# Reading a nanobody interface on UPF0303 protein EV385_6231

The target, UPF0303 protein EV385_6231 from Actinomycetes: MSDDDAELLRRLREQEERLIFTRFDHTDAWRLGCRLVDLATQRRLPVAVDIRHGTQQVFHAALPGSSADNDAWIARKSRVVFRFGESSYLVGRRLAAKGATLAAYGVDPAQFAAHGGAFPVRVRDVGVVGVVTASGLPQADDHALVVEAIEAHLAS

The starting binder, a 116-residue nanobody: QLQLVESGGGLVQAGGSMRLSCAASGSIGTGSMGWHRQAPGKQRELVAAIWLSTTKYDDSVKGRFTISRDNTKNTVYLQMNSLKVEDTAVYYCARYDTVSPKWAYWGQGTQVTVSS

Folding the sequences together gives this model.
């Protein structure tokens, strides 16, 4: 494993330990979703964004330049988060550092994508209750967009 | 607090080139950085913005201006080519504050004057 890979994994783990919600209801999901859309629109990003609370889709927006293929990617990325309790970027980068794939974990690779863009909604003393996802950019950028929106939401 | 300092402005003839620099006092991270300008008697307007691999330009400068950044130096650049008299303005660097949300941390500006 390269020094760059080890440093990235360390930063991703720190990020997921730090970005903890104290609550996450439908109002929180709406505010966070609107913040995501505002950032993506200001930057003219061709993304689709999605928020899940358990099995319920509580926010979805498809910006110009996105397509139904992005919706399929959102579903595959979010399944990784619900399965592993970690961001789809962290899971993907850990697998790559090991030279492994999702197949090694007994999951259907057609239904899961260990690619950046989905981030767990972890609530203090509760665990993972939801997922925030973007699709339409290079995977590191999809991940960064979601994280930036979460950071701003938690700081507000 | 993040501080931004612009440099590189001055007098240039129309058709000429100039490179502006915006030095940050700390890490610019993954946030959006932008160059804005304010011509005499006009409102400040966004000229170019950069976020990660994504750039955005005002239509009036597309193909002539290039925004870039060097995260190791915490510096953002604006390469201005084929300058026109209407490009005359004070140029400001800012970072987009996603909490507020608005452009913030404005520098003091650097004057660019394009003579015919």
């Amino acid at each position: 494993m390269s020094d760059d890979d080890a440093e990235l994994l360390r930063r991703l783990r720190e990020q997921e330990e730090r970005l903890i919600f104290t609550r996450f209801d439908h109002t929180d999901a709406w505010r966070l979703g609107c913040r995501l859309v505002d950032l993506a629109t200001q930057r003219r990003l061709p993304v689709a964004v999605d928020i899940r609370h358990g099995t319920q889709q509580v926010f979805h927006a498809a910006l110009p330049g996105s397509s139904a293929d992005n919706d399929a990617w959102i579903a595959r990325k979010s399944r990784v988060v619900f399965r592993f309790g970690e961001s789809s970027y962290l899971v993907g980068r850990r697998l790559a550092a090991k030279g492994a794939t999702l197949a090694a974990y007994g999951v259907d690779p057609a239904q899961f994508a260990a690619h950046g863009g989905a981030f767990p909604v972890r609530v203090r003393d509760v665990g993972v209750v939801g997922v925030v996802t973007a699709s339409g950019l290079p995977q590191a950028d999809d991940h960064a967009l979601v994280v930036e929106a979460i950071e701003a939401h938690l700081a507000s | 607090q993040l501080q931004l300092v612009e440099s590189g402005g001055g007098l240039v003839q129309a058709g000429g080139s100039m490179r502006l620099s915006c030095a940050a006092s700390g890490s610019i991270g993954t946030g959006s950085m932008g160059w804005h300008r304010q011509a005499p008697g006009k409102q400040r307007e966004l000229v170019a913005a950069i976020w990660l691999s994504t750039t955005k330009y005002d239509d009036s400068v597309k193909g002539r201006f290039t925004i870039s950044r060097d995260n190791t130096k915490n510096t953002v650049y604006l390469q201005m080519n084929s300058l026109k008299v209407e490009d005359t303005a004070v140029y400001y660097c800012a970072r987009y504050d996603t909490v507020s949300p608005k452009w913030a941390y404005w520098g003091q500006g650097t004057q660019v004057t394009v003579s015919s």

The site is mostly helical. One stretch of the target supplies Arg35, Asp38, Leu39, Gln42 and Arg43, then turns into a loop at Arg44 and Leu45. Another runs from loop residue Leu137 through a helix bearing Asp141, Leu145, Glu148 and Ala152. The nanobody meets them with its binding loops, CDR1, CDR2 and CDR3. Numbering is sequential along each chain, with no antibody scheme applied.

All structures and binding effects here are computed, and none is measured. Each mutant is built from and compared with the parent sequence, meaning the best design so far.

## The binding loops against the target helices

Q: Binder Leu52, in CDR2, rests against target Asp141. After swapping Leu52 to Phe, is the nanobody predicted to attach better?

A: No, it is predicted to attach far less well, and Leu52 stays. The mutant has no reliable placement on the target, so its contacts cannot be read. A rigid aromatic ring may need more room than this spot offers.

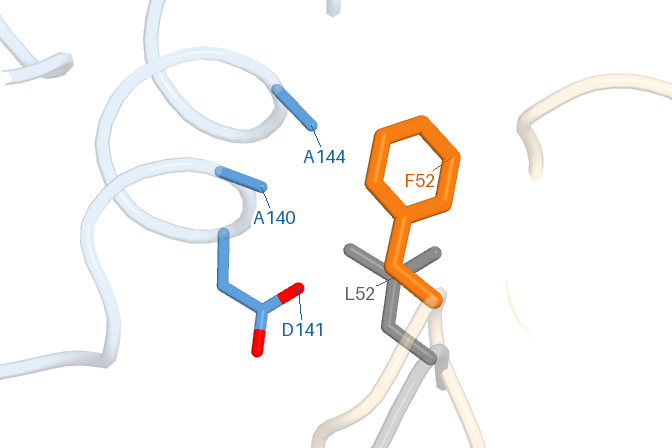
Leu52 to Phe, with the old side chain gray, the new one orange, and target Ala140, Asp141 and Ala144 blue. Dashes in these pictures mark polar contacts in a single prediction; only those that persist from model to model count as bonds in the text.

Q: Binder Tyr96, in CDR3, lies against target Leu39 and Gln42. Is Tyr96 to Arg expected to enhance affinity, reduce it or leave it alone?

A: It sharply reduces predicted affinity and is dropped. No trustworthy binding arrangement emerges. Plausibly the flat ring covers Leu39 in a way that a flexible, charged chain cannot, especially on a helix already carrying arginines.

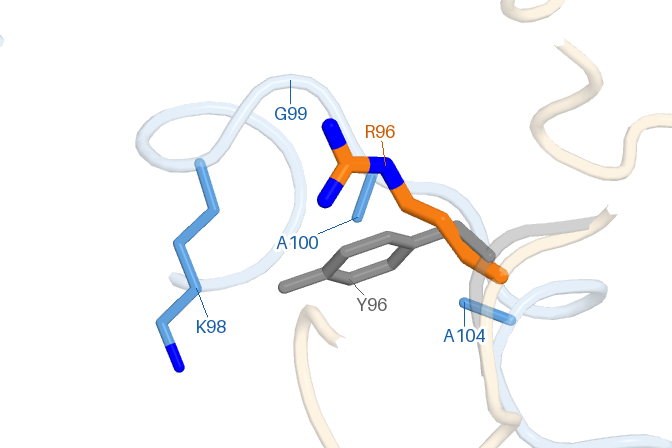
Tyr96 to Arg, with the parent overlaid on the mutant's pose and target Lys98, Gly99, Ala100 and Ala104 drawn.

Q: Binder Gly31, in CDR1, only grazes target Glu148. Does Gly31 to Leu push computed affinity up or down?

A: Far down, so glycine remains. The mutant's position on the target is uncertain, and so faint an original contact explains little. The loop may need glycine's backbone freedom, or simply lack space for a side chain.

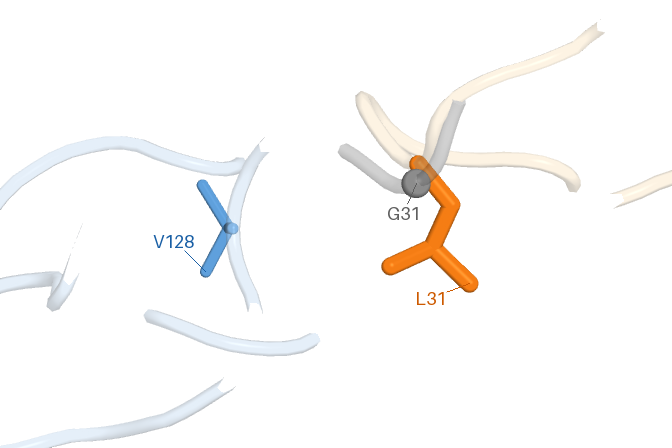
Gly31 to Leu, with the parent overlaid on the mutant's pose and target Val128 drawn.

Q: Binder Thr98, in CDR3, touches target Leu39 and Glu148, and its backbone hydrogen-bonds to Arg35. Suppose we change Thr98 to Met. Would this be a poorer binder?

A: Yes, a much poorer one by prediction, and the parent sequence stands. The complex cannot be modelled with confidence. Methionine may be too long to sit between the helices while the backbone stays near target Arg35.

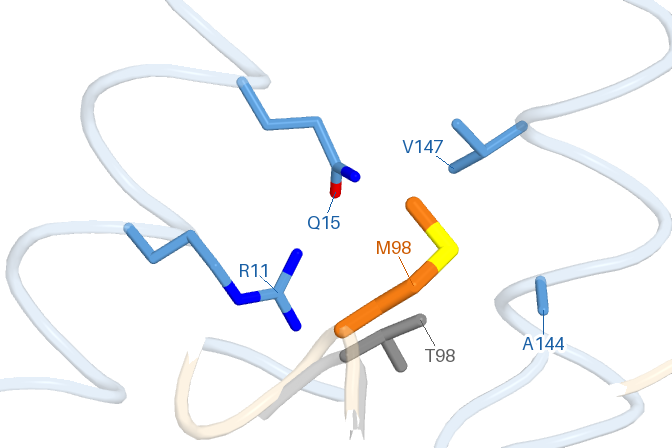
Thr98 to Met, with the parent overlaid on the mutant's pose and target Arg11, Gln15, Ala144 and Val147 drawn.

Q: Take the same threonine, between target Leu39 and Glu148. How does Thr98 to Phe affect recognition of the target?

A: Predicted recognition suffers badly, and the swap is discarded. There is again no dependable structure to inspect. A ring could in principle pair well with leucine, but its bulk probably outweighs that benefit.

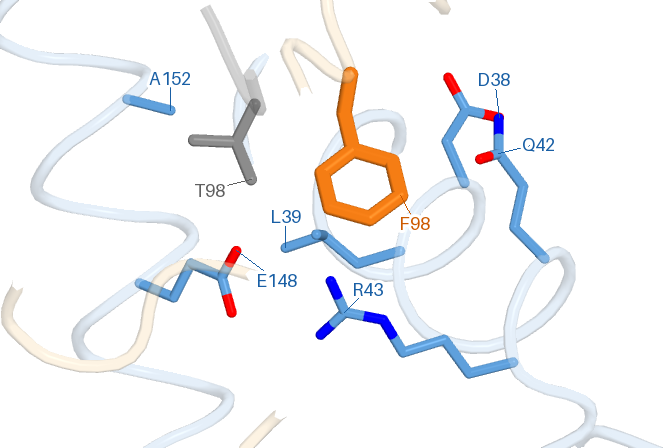
Thr98 to Phe, shown with target Leu39, Gln42, Arg43 and Glu148.

Q: Return to binder Leu52 and its contact with target Asp141. Does the nanobody attach better after Leu52 to Trp?

A: No, modelled attachment is far weaker, and leucine is kept. No convincing fit is found. Together with the phenylalanine result, this suggests that large aromatic side chains do not suit position 52.

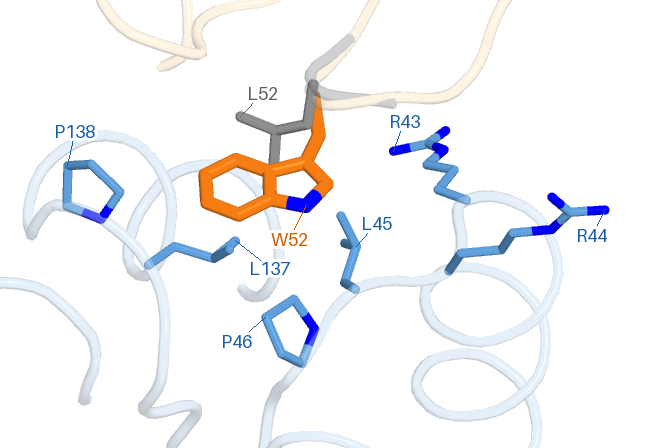
Leu52 to Trp, with the parent overlaid on the mutant's pose and target Arg43, Arg44, Leu45 and Leu137 drawn.

## CDR2 along the target's Arg44 loop

Q: Binder Thr54 leans on target Leu45. How would you classify Thr54 to Arg: affinity-enhancing, affinity-reducing or neutral?

A: Strongly affinity-reducing in the prediction, so Thr54 stays. Where the mutant would sit is unresolved. The swap puts a long, positive side chain at a hydrophobic contact close to target Arg43 and Arg44, so both size and charge could be responsible.

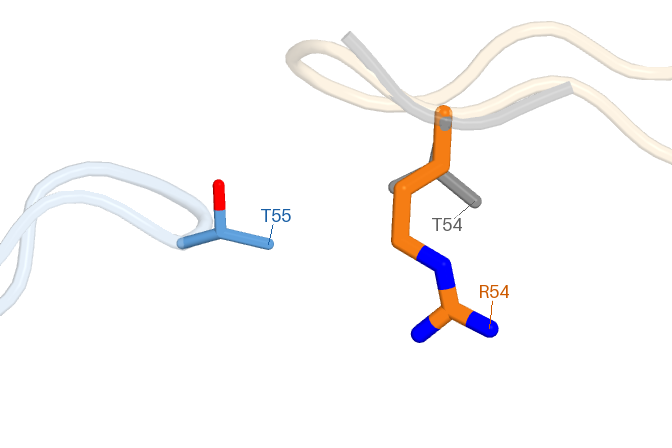
Thr54 to Arg, with the parent overlaid on the mutant's pose and target Thr55 drawn.

Q: Binder Lys56 hydrogen-bonds to the backbone of target Gln42 and lies against Arg44, which is also positive. Does Lys56 to Asn move affinity up or down?

A: Predicted affinity goes up, and Asn56 enters the parent sequence. It still touches target Arg44 but now hydrogen-bonds to the backbone of Arg43. Next door, the backbone of binder Tyr57 gains a hydrogen bond to target Arg44. A short, neutral amide probably relieves charge repulsion and lets the chains settle together.

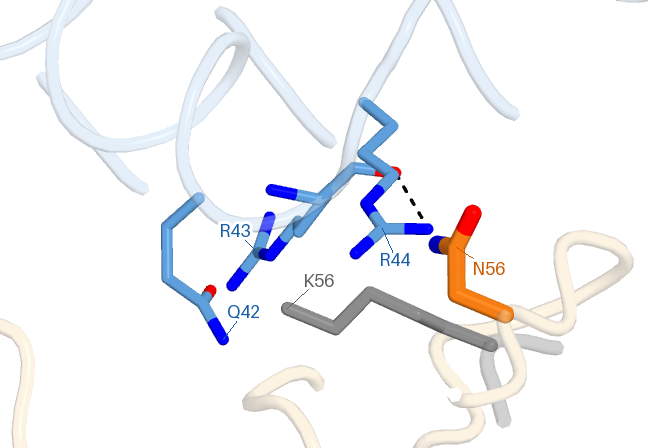
Lys56 to Asn, shown with target Gln42, Arg43 and Arg44.

## CDR3 and CDR2 across the stretch from Arg35 to Arg44

Q: Binder Thr98 still contacts target Leu39 and Glu148, with its backbone bonded to Arg35. Suppose we swap Thr98 to Ser. Would binding be poorer?

A: No, it is predicted to be better, and Ser98 is carried forward. Serine keeps the backbone bond and the contact with target Glu148, adds a hydrogen bond to that glutamate, and gives up Leu39. Losing threonine's methyl group may let the hydroxyl fit more comfortably into a tight space.

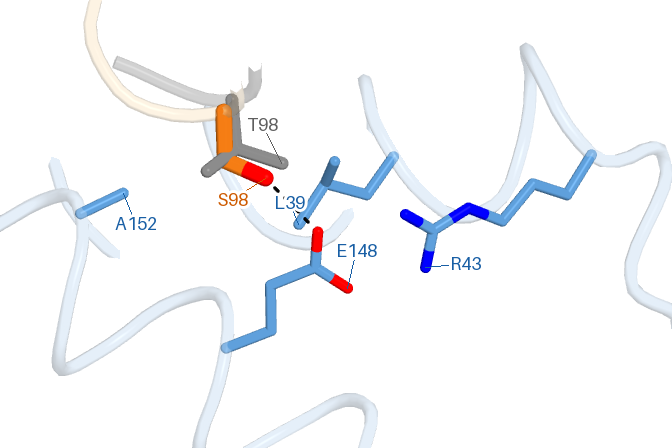
Thr98 to Ser, shown with target Leu39, Arg43, Glu148 and Ala152.

Q: Binder Asn56 bonds to the backbone of target Arg43 and touches Arg44. What does Asn56 to Tyr do to recognition?

A: Computed recognition suffers, and asparagine is retained. Tyrosine lies against target Arg44, but the backbone hydrogen bond is gone. Both residues are neutral, so the position seems to reward a polar group of suitable reach as well as the absence of positive charge.

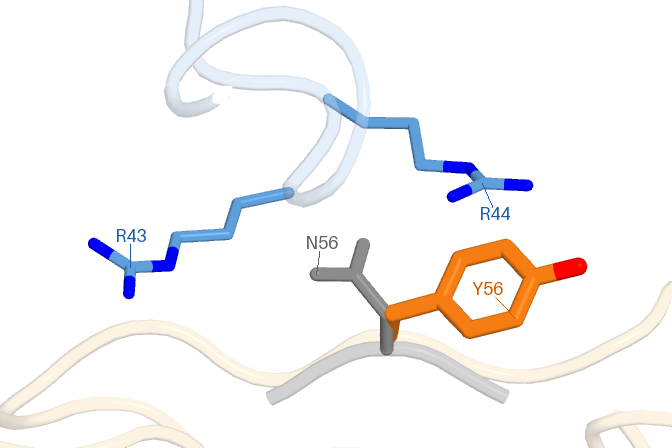
Asn56 to Tyr, shown with target Arg43 and Arg44.

Q: Binder Pro101, in CDR3, makes no consistent contact with the target. After Pro101 to Leu, does the nanobody attach better than before?

A: Yes, it is predicted to attach better, and Leu101 joins the parent sequence. Leucine reaches target Asp38 and Leu39. Binder Ser98 now touches Leu39 too, but loses its hydrogen bond to Glu148. Binder Trp51 and Val99 lose contact with target Ala144 and Ala155, respectively. Covering hydrophobic Leu39 apparently outweighs these losses, and releasing proline's backbone constraint may contribute.

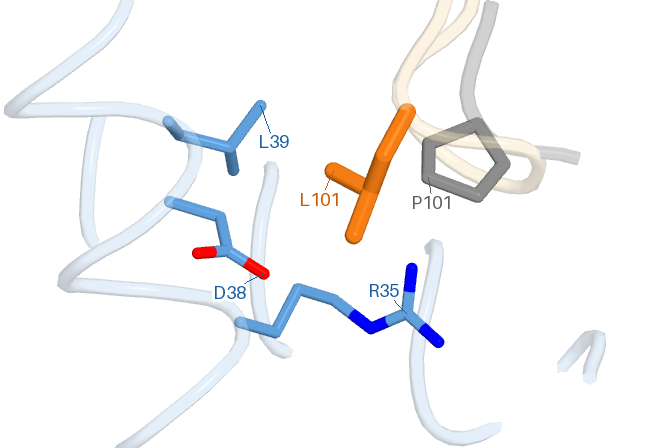
Pro101 to Leu, shown with target Arg35, Asp38 and Leu39.

## CDR2 around target Asp141 and Leu145

Q: Binder Trp51 nestles among target Arg43, Leu45, Leu137, Asp141 and Leu145. Would you call Trp51 to Pro enhancing, reducing or neutral for affinity?

A: It greatly reduces predicted affinity and is not kept. No credible bound structure results. Proline probably leaves most of this leucine-rich patch uncovered, and it may distort the loop as well.

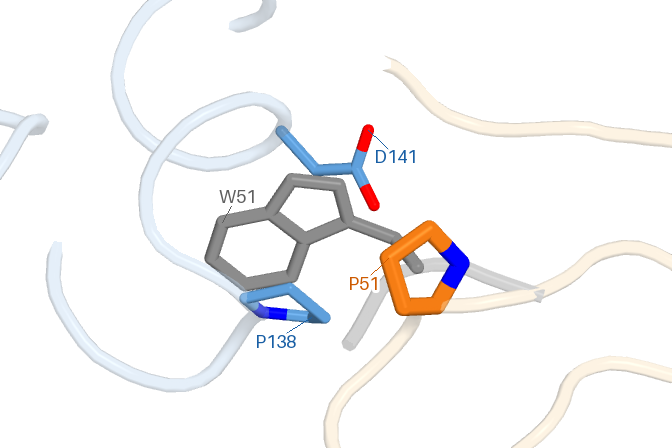
Trp51 to Pro, with the parent overlaid on the mutant's pose and target Pro138 and Asp141 drawn.

Q: Binder Leu52 presents a nonpolar side chain to acidic target Asp141. Which way does Leu52 to Ser push affinity?

A: Down, by prediction, so leucine stays. Serine hydrogen-bonds to target Asp141, while binder Trp51 picks up a contact with Ala144 and a hydrogen bond to Glu148. These gains do not explain the decline. Perhaps a medium-sized side chain shields the surface usefully, whereas exposed hydrogen bonds merely replace bonds to water.

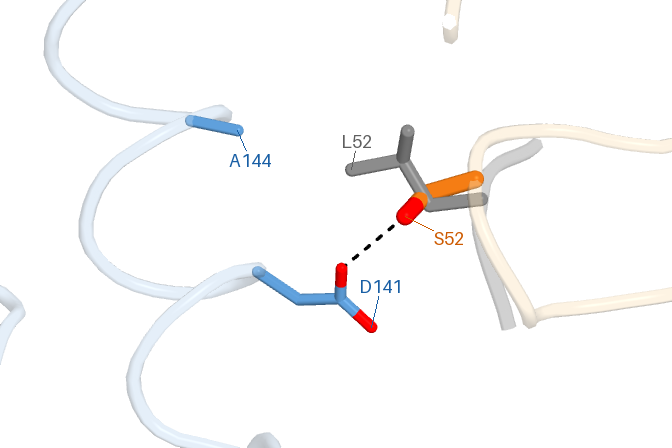
Leu52 to Ser, shown with target Asp141 and Ala144.

Q: Binder Trp51 spans target Leu45, Leu137 and Leu145, along with Arg43 and Asp141. Suppose we make Trp51 to Phe. Would the nanobody bind more poorly?

A: Yes, far more poorly as modelled, and tryptophan remains. Phenylalanine touches target Arg43, Ala144 and Leu145 but misses Leu45, Leu137 and Asp141. Elsewhere, binder Ser32 gains packing against target Arg43, binder Thr54 gains hydrogen bonds to Asp141, and binder Ser98 leaves Leu39. The smaller ring seems unable to span the patch, and the added contacts do not compensate.

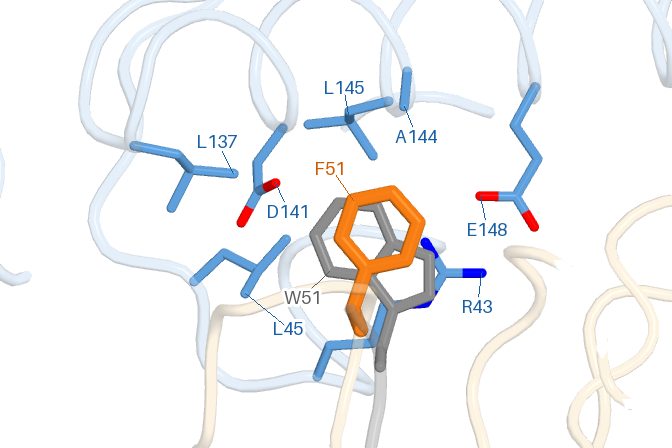
Trp51 to Phe, shown with target Arg43, Leu45, Leu137, Ala144 and Leu145.

Q: Consider the same tryptophan among the same target leucines. What is the effect of Trp51 to Asn on recognition?

A: Predicted recognition suffers severely, leaving the parent sequence unchanged. The mutant cannot be placed with any certainty. A small amide is probably a poor substitute for a broad ring system on a largely nonpolar surface.

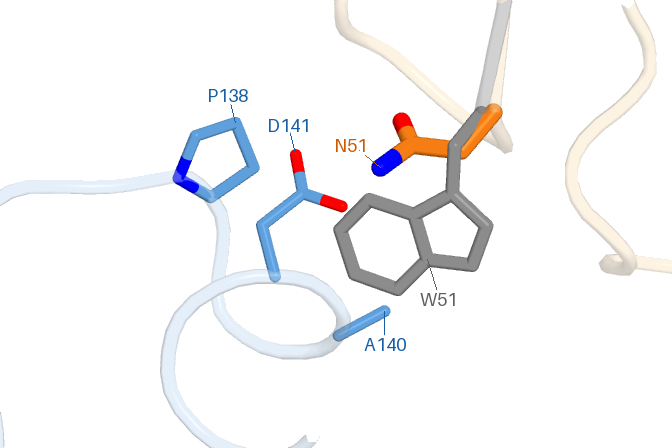
Trp51 to Asn, with the parent overlaid on the mutant's pose and target Pro138, Ala140 and Asp141 drawn.

## Between the helices, near target Arg43 and Glu148

Q: Binder Ser98 touches target Leu39 and Glu148 and bonds through its backbone to Arg35. Does Ser98 to Lys make the nanobody attach better?

A: No, it is expected to attach less well, and serine is kept. Lysine preserves the backbone bond and the Glu148 contact, reaches target Ala152 and forms a salt bridge with Glu151, but loses Leu39. Binder Trp51 also regains target Ala144. A salt bridge that is probably exposed to water may not repay the cost of fitting a long chain here.

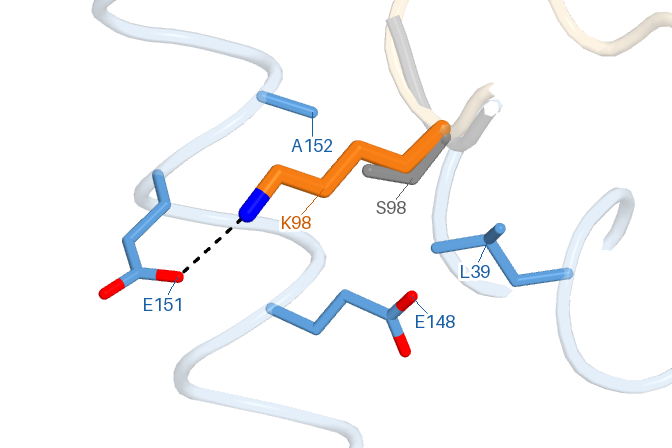
Ser98 to Lys, shown with target Leu39, Glu148, Glu151 and Ala152.

Q: Binder Ser32, in CDR1, hydrogen-bonds to target Arg43. Is Ser32 to Arg affinity-enhancing, affinity-reducing or neutral?

A: It is computed to be heavily affinity-reducing, so Ser32 stays. The modelled complex is too uncertain to interpret. The likely trouble is that a small hydrogen-bond partner for target Arg43 becomes a bulky neighbour of the same charge.

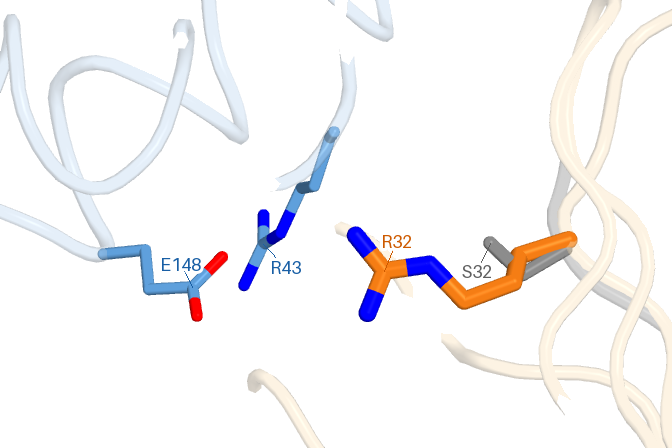
Ser32 to Arg, with the parent overlaid on the mutant's pose and target Arg43 and Glu148 drawn.

Q: Binder Trp51 covers the target leucines between Arg43 and Asp141. Does Trp51 to Met, which offers a flexible hydrophobic chain, send affinity up or down?

A: Predicted affinity falls steeply, and the swap is left out. Methionine touches only target Leu45 and Leu145. Binder Leu52 shifts from target Asp141 to Ala140, and binder Thr54 trades its Leu45 contact for hydrogen bonds to Asp141. As with the other replacements, tryptophan's breadth appears to be what is missing.

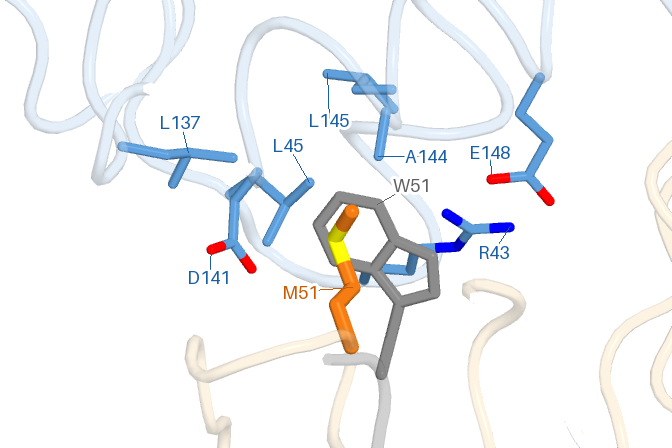
Trp51 to Met, shown with target Arg43, Leu45, Leu137, Asp141 and Leu145.

## The interface as a whole

The best design combines Lys56 to Asn, Thr98 to Ser and Pro101 to Leu. It is predicted to bind far better than the starting nanobody, and its interface is modelled with confidence.

Its sequence: QLQLVESGGGLVQAGGSMRLSCAASGSIGTGSMGWHRQAPGKQRELVAAIWLSTTNYDDSVKGRFTISRDNTKNTVYLQMNSLKVEDTAVYYCARYDSVSLKWAYWGQGTQVTVSS

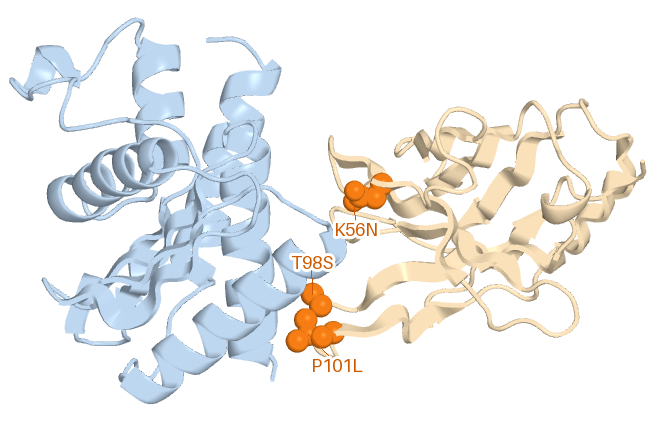
The whole final complex, with the target pale blue, the binder pale orange and the changed side chains Asn56, Ser98 and Leu101 as orange spheres.

What does this target want from a binder? In CDR2, the predictions favor tryptophan at 51, spread over target Leu45, Leu137 and Leu145, a medium-sized aliphatic residue at 52, and a short, neutral amide at 56 that reaches the target backbone. Binder Ser53 hydrogen-bonds to target Asp141, though no swap tests its importance.

In CDR3, they favor surrounding target Leu39 with tyrosine at 96, a small serine at 98 and leucine at 101, while the loop's backbone bonds to target Arg35. Compact residues are also preferred at binder Gly31, Ser32 and Thr54, although each is compared with only one alternative.

The predictions argue against positive side chains facing this arginine-rich site, against extra bulk at binder positions 31, 52 and 98, and against shrinking Trp51. They also caution against giving up nonpolar packing merely to gain a hydrogen bond or a salt bridge.